Designing a minibinder against a bacterial HNH endonuclease

A lone tyrosine stands out among the leucines and valines of this site on a bacterial HNH endonuclease, where a largely hydrophobic helical surface meets neighboring loops. The 85-residue minibinder lays two helices against it. All structures and binding changes here come from prediction, not measurement.

Target sequence: MTDYDSERRRQRALERLGTNNPRCVICGKANPHCLERHHILGRTHGDETVIVCRNCHRELSDRQKDHPKQIGDPPSLGENVGYLLLNLADLFAELIEVLRHYGRQLIDRARAEMPTVGGQP

Starting binder: SREFRMRVLRKLAVALKRKGKALENFAKALGNFMNAFINYDRALRSGKGVKKAKREYREAFKRMFEALEEVLSKHVDVVLLAQQL

Predicted starting complex, target first:
């Protein structure tokens, strides 16, 4: 019974995400219970979304706190394009951090595999 | 094994090259979107050709978003290969 209920919850998550093989577009996380659709460039230009994990979404939301406050109500076309560009910049900053992470890991692994001179029996 | 890691590194080099091409295509699509924005803004100020400019702006946004999706697809390929190292 618990296996049936768990599979039902998984299927609902996949239906919500609209794909059978979902992955976070930033970090590659695949657990559908950790994934959501996000308007990565904002909603003002349409309903286009990508899949991100909750952690990456939280990081993007934190970056958005540093955006200039909206003055217009409703925002002008120029203001909307400005926020689109800031959202795009935040996305690329997150992609860069993933590369830094794996770059640092590769260096660490390579150094751990270096033979020690004079320390070998 | 070291042979496995070298195979992964060769695949990673290919994935990075593909990501680079996707980024180039995205940069072109983003430039086209910015031109469509400029034209739409000009049309709104003049009151002339607004419907055409808005349509072209929305089309350029769609093409730019599609190019962004290709960048993200290639980025995930890179991440998945890097995770094997």
């Amino acid at each position: 019974m618990t296996d049936y209920d768990s599979e039902r919850r998984r299927q609902r998550a996949l239906e919500r995400l609209g794909t059978n093989n979902p992955r976070c577009v930033i970090c590659g996380k695949a657990n559908p219970h950790c994934l959501e659709r996000h308007h990565i460039l904002g909603r003002t230009h349409g309903d286009e979304t990508v899949i991100v994990c909750r952690n990456c979404h939280r990081e993007l939301s934190d970056r958005q706190k540093d955006h200039p406050k909206q003055i217009g109500d409703p925002p002008s076309l120029g203001e909307n394009v400005g926020y689109l560009l800031l959202n795009l910049a935040d996305l690329f900053a997150e992609l860069i951090e993933v590369l830094r992470h794996y770059g640092r890991q590769l260096i660490d692994r390579a150094r751990a595999e270096m033979p020690t001179v004079g320390g070998q029996p | 094994s070291r042979e496995f890691r070298m195979r992964v590194l060769r695949k990673l080099a290919v994935a990075l090259k593909r990501k680079g091409k996707a980024l180039e295509n995205f940069a072109k699509a983003l430039g086209n979107f910015m031109n469509a924005f400029i034209n739409y803004d000009r049309a709104l100020r003049s009151g002339k050709g607004v419907k055409k400019a808005k349509r072209e702006y929305r089309e350029a946004f769609k093409r730019m978003f599609e190019a962004l999706e290709e960048v993200l697809s290639k980025h995930v390929d890179v991440v998945l290969l890097a995770q094997q190292l």

Each step makes swaps in the baseline, the best binder so far. Swapped residues always belong to the binder, and the residues they contact belong to the target.

1. Q: Glu69 grazes target Thr49, Leu72 nestles against Val25, Leu91 and Leu95, and Val76 meets Val25. What does Glu69His/Leu72Trp/Val76His do? A: Predicted affinity falls sharply. No reliable bound arrangement emerges, so new contacts cannot be read, though tryptophan may be too bulky for leucine's place.

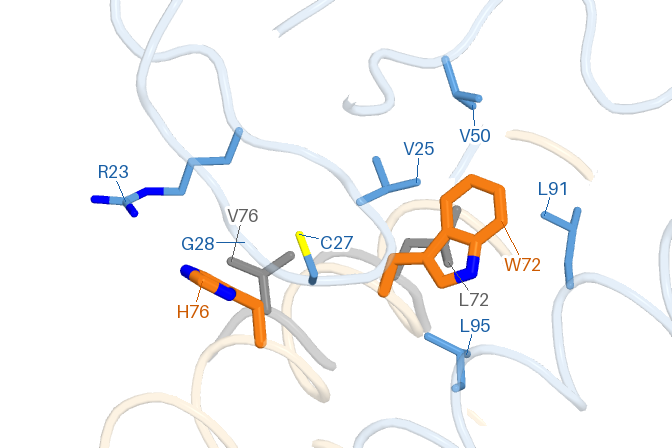
Leu72Trp/Val76His near target Val25, Leu91 and Leu95, with old side chains gray, new ones orange and target residues blue. Dashes in these pictures mark polar contacts in a single prediction; the text counts only contacts that most of the models share.

2. Q: What follows from Gly31Ser/Leu80Val/Ala82Leu, where Gly31 has no regular partner, Leu80 meets target Arg23 and Ala82 meets Tyr102? A: The design is predicted to bind more tightly and becomes the baseline. The partners stay the same, but leucine may cover more of the tyrosine ring than alanine does.

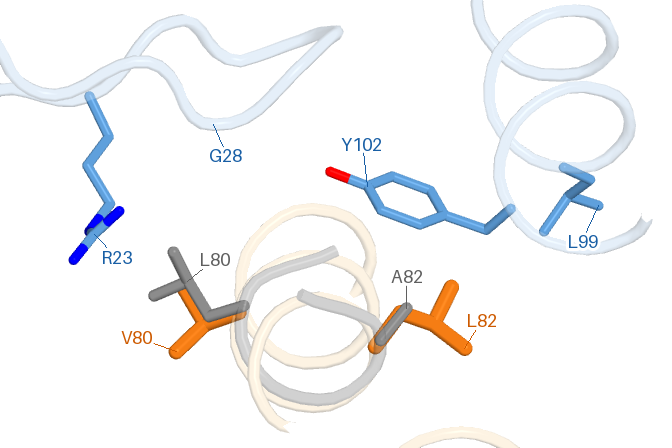
Leu80Val/Ala82Leu beside target Arg23 and Tyr102.

3. Q: Arg5 forms a salt bridge with target Glu113 near Arg109, Glu69 grazes Thr49, and Leu82 lies against Tyr102. How does Arg5Glu/Glu69Asp/Leu82Gln fare? A: It is expected to reduce affinity greatly. Gln82 keeps Tyr102 and Asp69 brushes Val50, but the charge reversal removes the salt bridge, a plausible contributor.

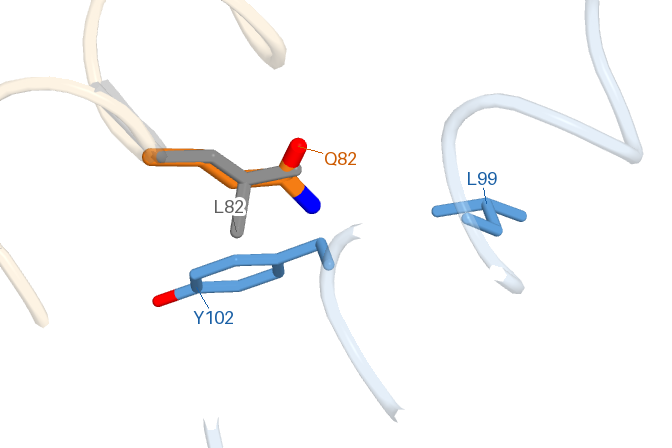
Leu82Gln near target Leu99 and Tyr102.

4. Q: Phe33 covers target Val81 and Leu84, Phe65 meets Ile40, Leu41 and Glu48, and Leu82 meets Tyr102. What about Phe33Val/Phe65His/Leu82Tyr? A: Predicted affinity falls. Tyr82 keeps its partner, but Val33 scarcely reaches Leu84 and His65 contacts only Glu48 and Thr49. Lost hydrophobic burial is the likely cost.

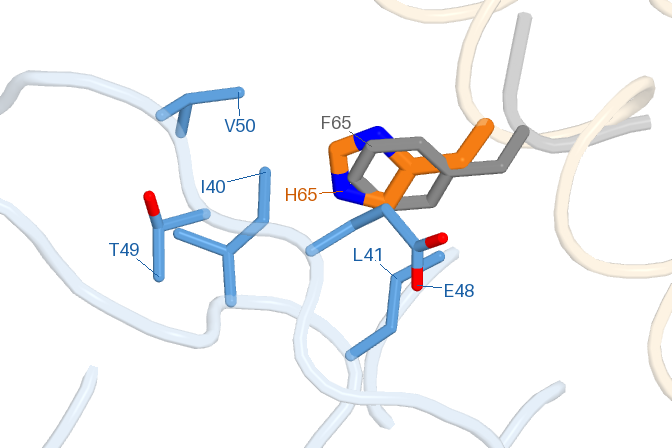
Phe65His among target Ile40, Leu41, Glu48 and Thr49.

5. Q: On the first helix, Phe37 covers target Leu77, Gly78 and Val81, and Asp41 skims Leu77; on the second, Glu69 skims Thr49. What does Phe37Ala/Asp41Glu/Glu69Ile change? A: Predicted affinity holds about steady, and the baseline stays. All three new residues make only glancing contacts, so the ring may be dispensable, unless the other swaps compensate.

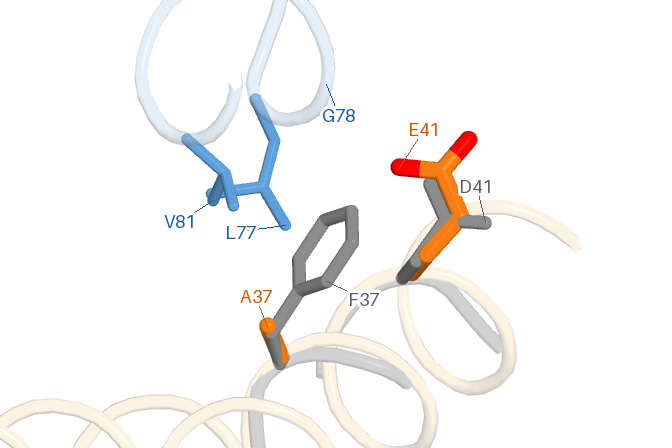
Phe37Ala/Asp41Glu beside target Leu77, Gly78 and Val81.

6. Q: Leu44 rests on target Leu77, while Lys19 and the loop residue Lys48 lack lasting contacts. What comes of Lys19Tyr/Leu44Ile/Lys48Glu? A: Predicted affinity rises, and all three swaps join the baseline. Tyr19 brushes Leu95, Ile44 brushes Leu77, and Glu48 stays free. Such light contacts do not explain the gain.

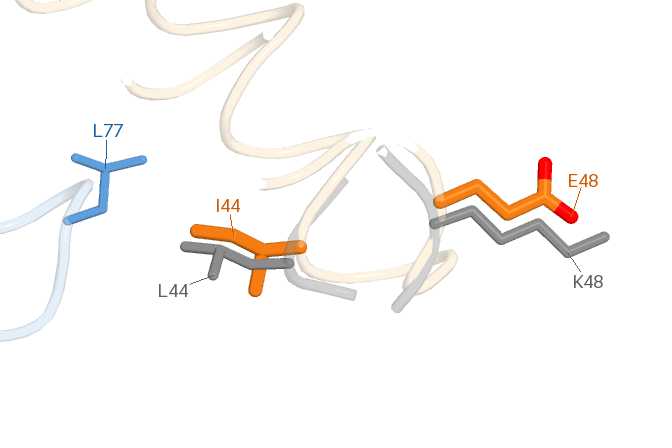
Leu44Ile/Lys48Glu shown with target Leu77.

7. Q: Phe61 contacts target Leu41, His45, Glu48 and Leu84, Gln83 hydrogen-bonds to Tyr102, and Leu85 meets Leu106 and Arg109. How does Phe61Met/Gln83Leu/Leu85Phe compare? A: It is predicted to bind more weakly. Phe85 keeps its partners, but Met61 retains only His45, and hydrogen bonds to target Tyr102 and His45 disappear. Both packing and polar losses probably count.

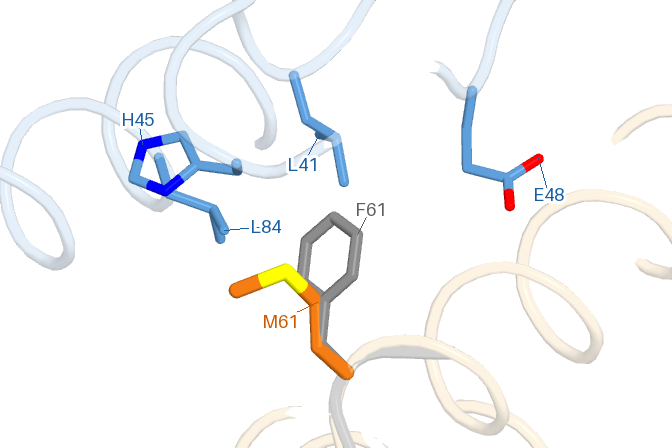
Phe61Met among target Leu41, His45, Glu48 and Leu84.

8. Q: What happens with Lys17Ile/Ile38Arg/Met64Phe, where only Met64 has steady partners, target Leu41 and Leu84? A: Predicted affinity is essentially unchanged, so the baseline stands. Phe64 adds Leu88, but binder Leu23, Leu30 and Phe33 each lose a contact, perhaps cancelling the benefit.

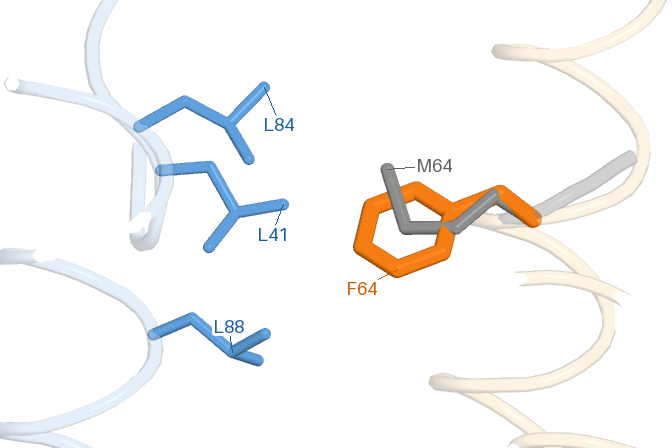
Met64Phe against target Leu41, Leu84 and Leu88.

9. Q: Leu23 leans on target Phe92, while Met6 and Asp77 have no consistent partners. What does Met6Arg/Leu23Phe/Asp77Asn do? A: The design is predicted to bind about as tightly and is not kept. Phe23 still meets Phe92 and the others remain free, suggesting that either hydrophobic side chain serves.

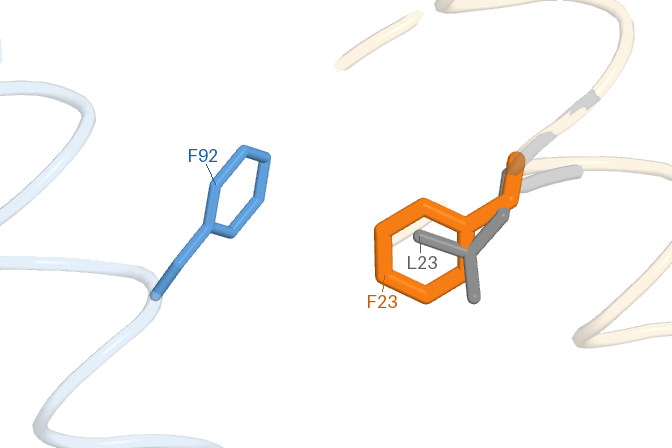
Leu23Phe next to target Phe92.

10. Q: Lys62 grazes target Glu48, Leu72 spans Val25, Leu91 and Leu95, and Gln83 hydrogen-bonds to Tyr102. What of Lys62Asp/Leu72Tyr/Gln83Phe? A: Predicted affinity falls steeply. Asp62 loses contact, Tyr72 trades both leucines for Val50, and Phe83 cannot keep the hydrogen bond. Binder Met64 also loses its packing, suggesting a wider disturbance.

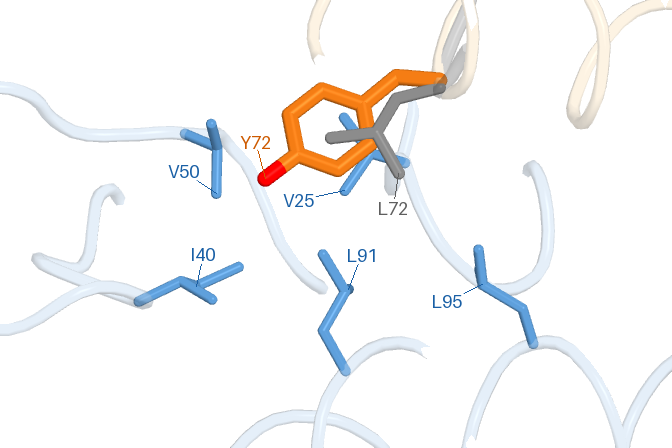
Leu72Tyr among target Val25, Val50, Leu91 and Leu95.

11. Q: Leu72 occupies that same pocket, Leu82 meets target Tyr102, and Leu85 touches Leu106 while its backbone hydrogen-bonds to Arg109. How does Leu72Phe/Leu82Asn/Leu85Phe fare? A: Much weaker binding is predicted. Asn82 keeps Tyr102, Phe85 loses the hydrogen bond, and Phe72 exchanges Leu95 for Val50. Binder Met64 again disengages, so a ring at 72 may prop the helix away.

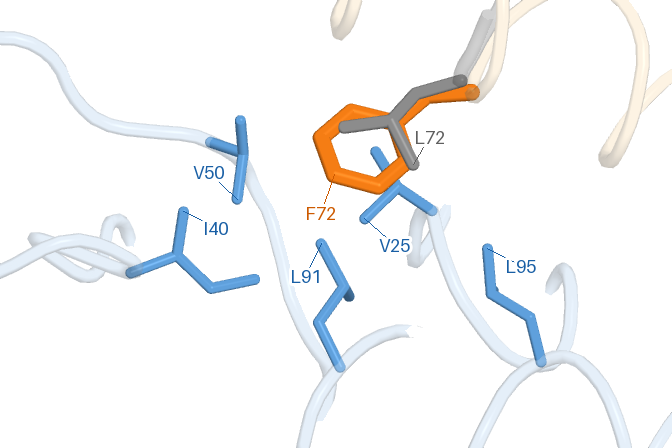
Leu72Phe near target Val25, Val50, Leu91 and Leu95.

12. Q: Tyr19 skims target Leu95, Phe65 spreads over Ile40, Leu41, Glu48, Thr49 and Val50, and Leu72 sits in its pocket. What follows Tyr19Phe/Phe65Leu/Leu72Ile? A: These swaps are expected to reduce affinity severely. Phe19 loses contact, Leu65 keeps only Glu48, and Ile72 only Val25. Hydrophobicity apparently cannot substitute for reach and shape.

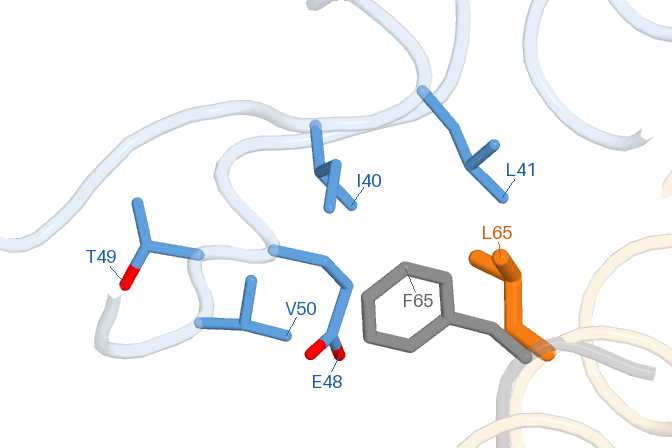
Phe65Leu beside target Ile40, Leu41, Glu48 and Val50.

13. Q: Leu23 meets target Phe92, Arg58 has no steady partner, and Val79 meets Tyr102. What does Leu23Glu/Arg58Pro/Val79Leu bring? A: Predicted affinity falls. Leu79 adds Cys27 and Val98, but Glu23 hardly reaches Phe92. A charge beside that ring, or a proline within the second helix, may outweigh the added packing.

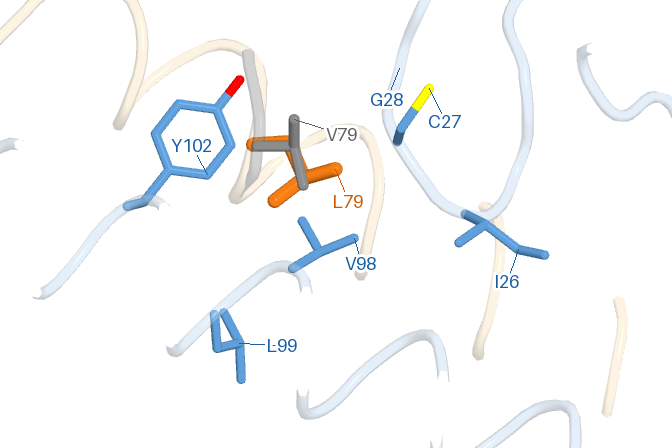
Val79Leu among target Cys27, Val98 and Tyr102.

14. Q: Phe26 covers target Leu88 and Phe92, Leu72 meets Val25, Leu91 and Leu95, and Leu82 meets Tyr102. What about Phe26Leu/Leu72His/Leu82Ala? A: The design is predicted to bind far more weakly. Ala82 retains Tyr102, Leu26 loses Leu88, and His72 trades Leu95 for Val50. A polar ring probably suits this oily pocket poorly.

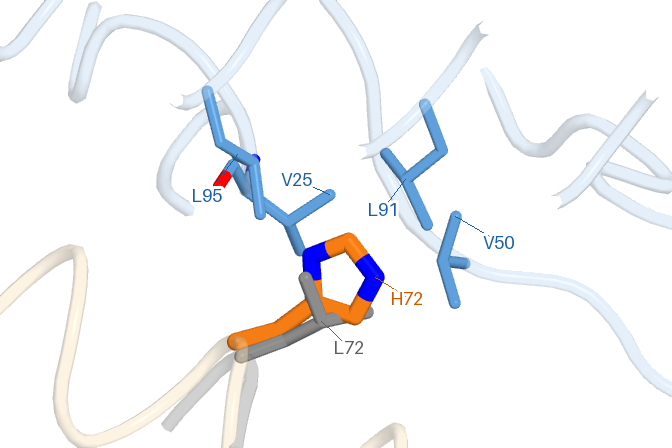
Leu72His with target Val25, Val50, Leu91 and Leu95.

15. Q: His75 hydrogen-bonds to the backbone of target Ile26 and touches Leu95 and Val98; Phe33 covers Val81 and Leu84; Leu85 meets Leu106 and Arg109. What does Phe33Tyr/His75Leu/Leu85Phe do? A: Predicted affinity falls a long way. Phe85 keeps its partners, Tyr33 loses Val81, and Leu75 contacts only Leu95 and Leu99. Losing the polar link to the target loop likely contributes.

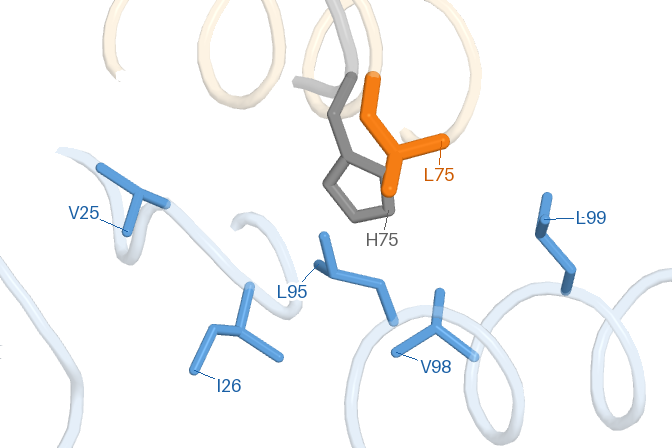
His75Leu near target Ile26, Leu95, Val98 and Leu99.

16. Q: Tyr19 brushes target Leu95, while Lys17 and Arg58 lack steady partners. How does Lys17Arg/Tyr19Lys/Arg58Lys compare? A: It is expected to reduce affinity. Lys19 grazes Leu99 and the others stay free. Together with step 6, this hints that tyrosine suits position 19 better than lysine, though neither step isolates it.

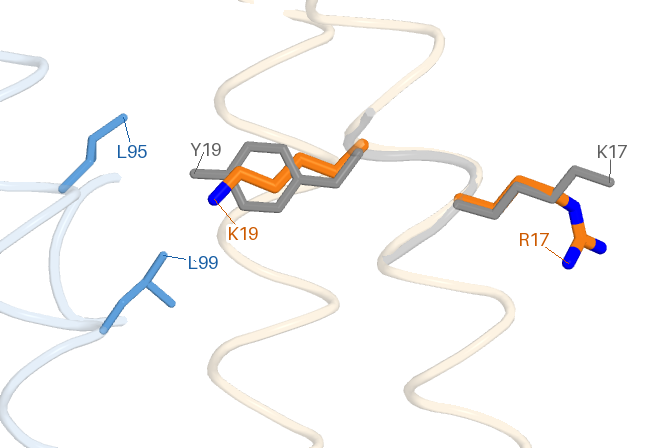
Lys17Arg/Tyr19Lys shown with target Leu95 and Leu99.

17. Q: Arg5 pairs with target Glu113, Tyr57 hydrogen-bonds to His45 and covers Leu77 and Val81, and Leu68 meets Leu41, Leu88 and Leu91. What comes of Arg5Lys/Tyr57Glu/Leu68Phe? A: A large fall in affinity is predicted. Lys5 loses the salt bridge, and Glu57 keeps only the hydrogen bond. Phe68 adds Phe92, but binder Met64 loses its packing, possibly through crowding.

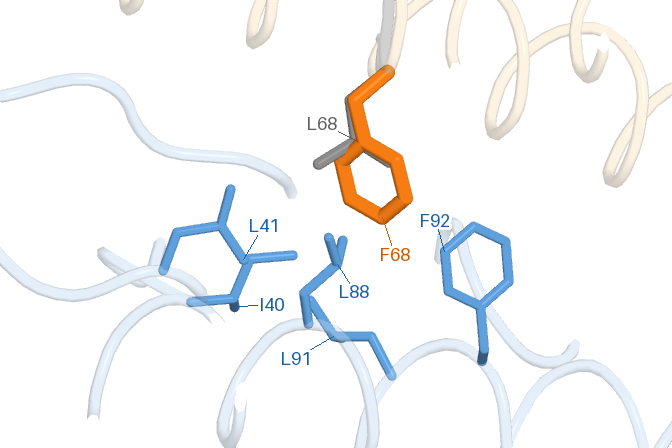
Leu68Phe among target Leu41, Leu88, Leu91 and Phe92.

18. Q: Met34 lies on target Val81 and Leu85, Phe65 covers the patch around Ile40 and Val50, and Leu82 meets Tyr102. What does Met34Asn/Phe65Trp/Leu82Val change? A: The design is predicted to bind more weakly. Trp65 keeps its partners and Val82 adds Leu106, but Asn34 disengages and binder Leu23, Leu30 and Met64 lose contacts. Looser packing along the first helix may be responsible.

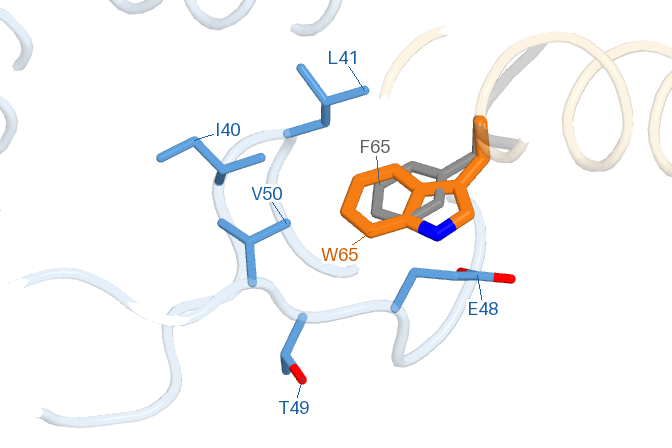
Phe65Trp against target Ile40, Leu41, Glu48 and Val50.

The best design overall comes from step 6 and carries Gly31Ser/Leu80Val/Ala82Leu plus Lys19Tyr/Leu44Ile/Lys48Glu. It is predicted to bind far more tightly than the start, with a confidently modelled interface.

Final binder: SREFRMRVLRKLAVALKRYGKALENFAKALSNFMNAFINYDRAIRSGEGVKKAKREYREAFKRMFEALEEVLSKHVDVVVLLQQL

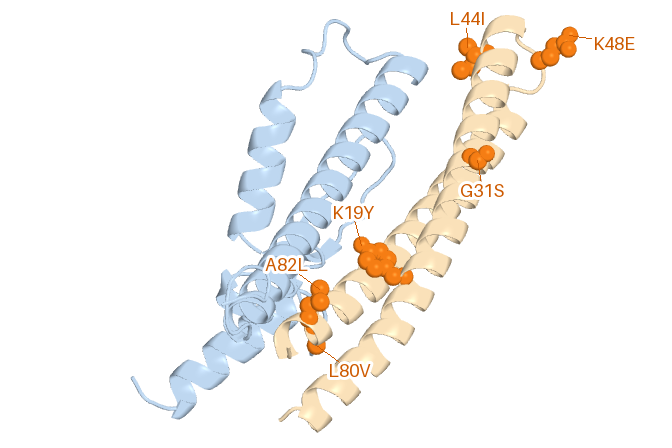
The final complex, with the target pale blue, the binder pale orange and side chains that differ from the start as orange spheres.

What does this target want from a binder? Because swaps come in groups, each preference is an inference. The predictions favor a closely fitted hydrophobic face on the binder's second helix: aromatic Tyr57, Phe61 and Phe65 around target Leu41 and His45, followed by Leu68 and Leu72. Position 72 gives the most consistent signal, since every replacement, even isoleucine, accompanies a large predicted loss.

They also favor hydrophobic side chains at binder positions 23, 26, 33 and 34, tyrosine at 19 and leucine at 82. Polar links complete the fit: binder His75 to the target Ile26 backbone, Gln83 to target Tyr102, and Arg5 to target Glu113. Binder positions 37 and 64 appear more forgiving. The predictions argue against rings at 68 or 72, smaller side chains at 61 or 65, and charged or polar replacements along the hydrophobic face.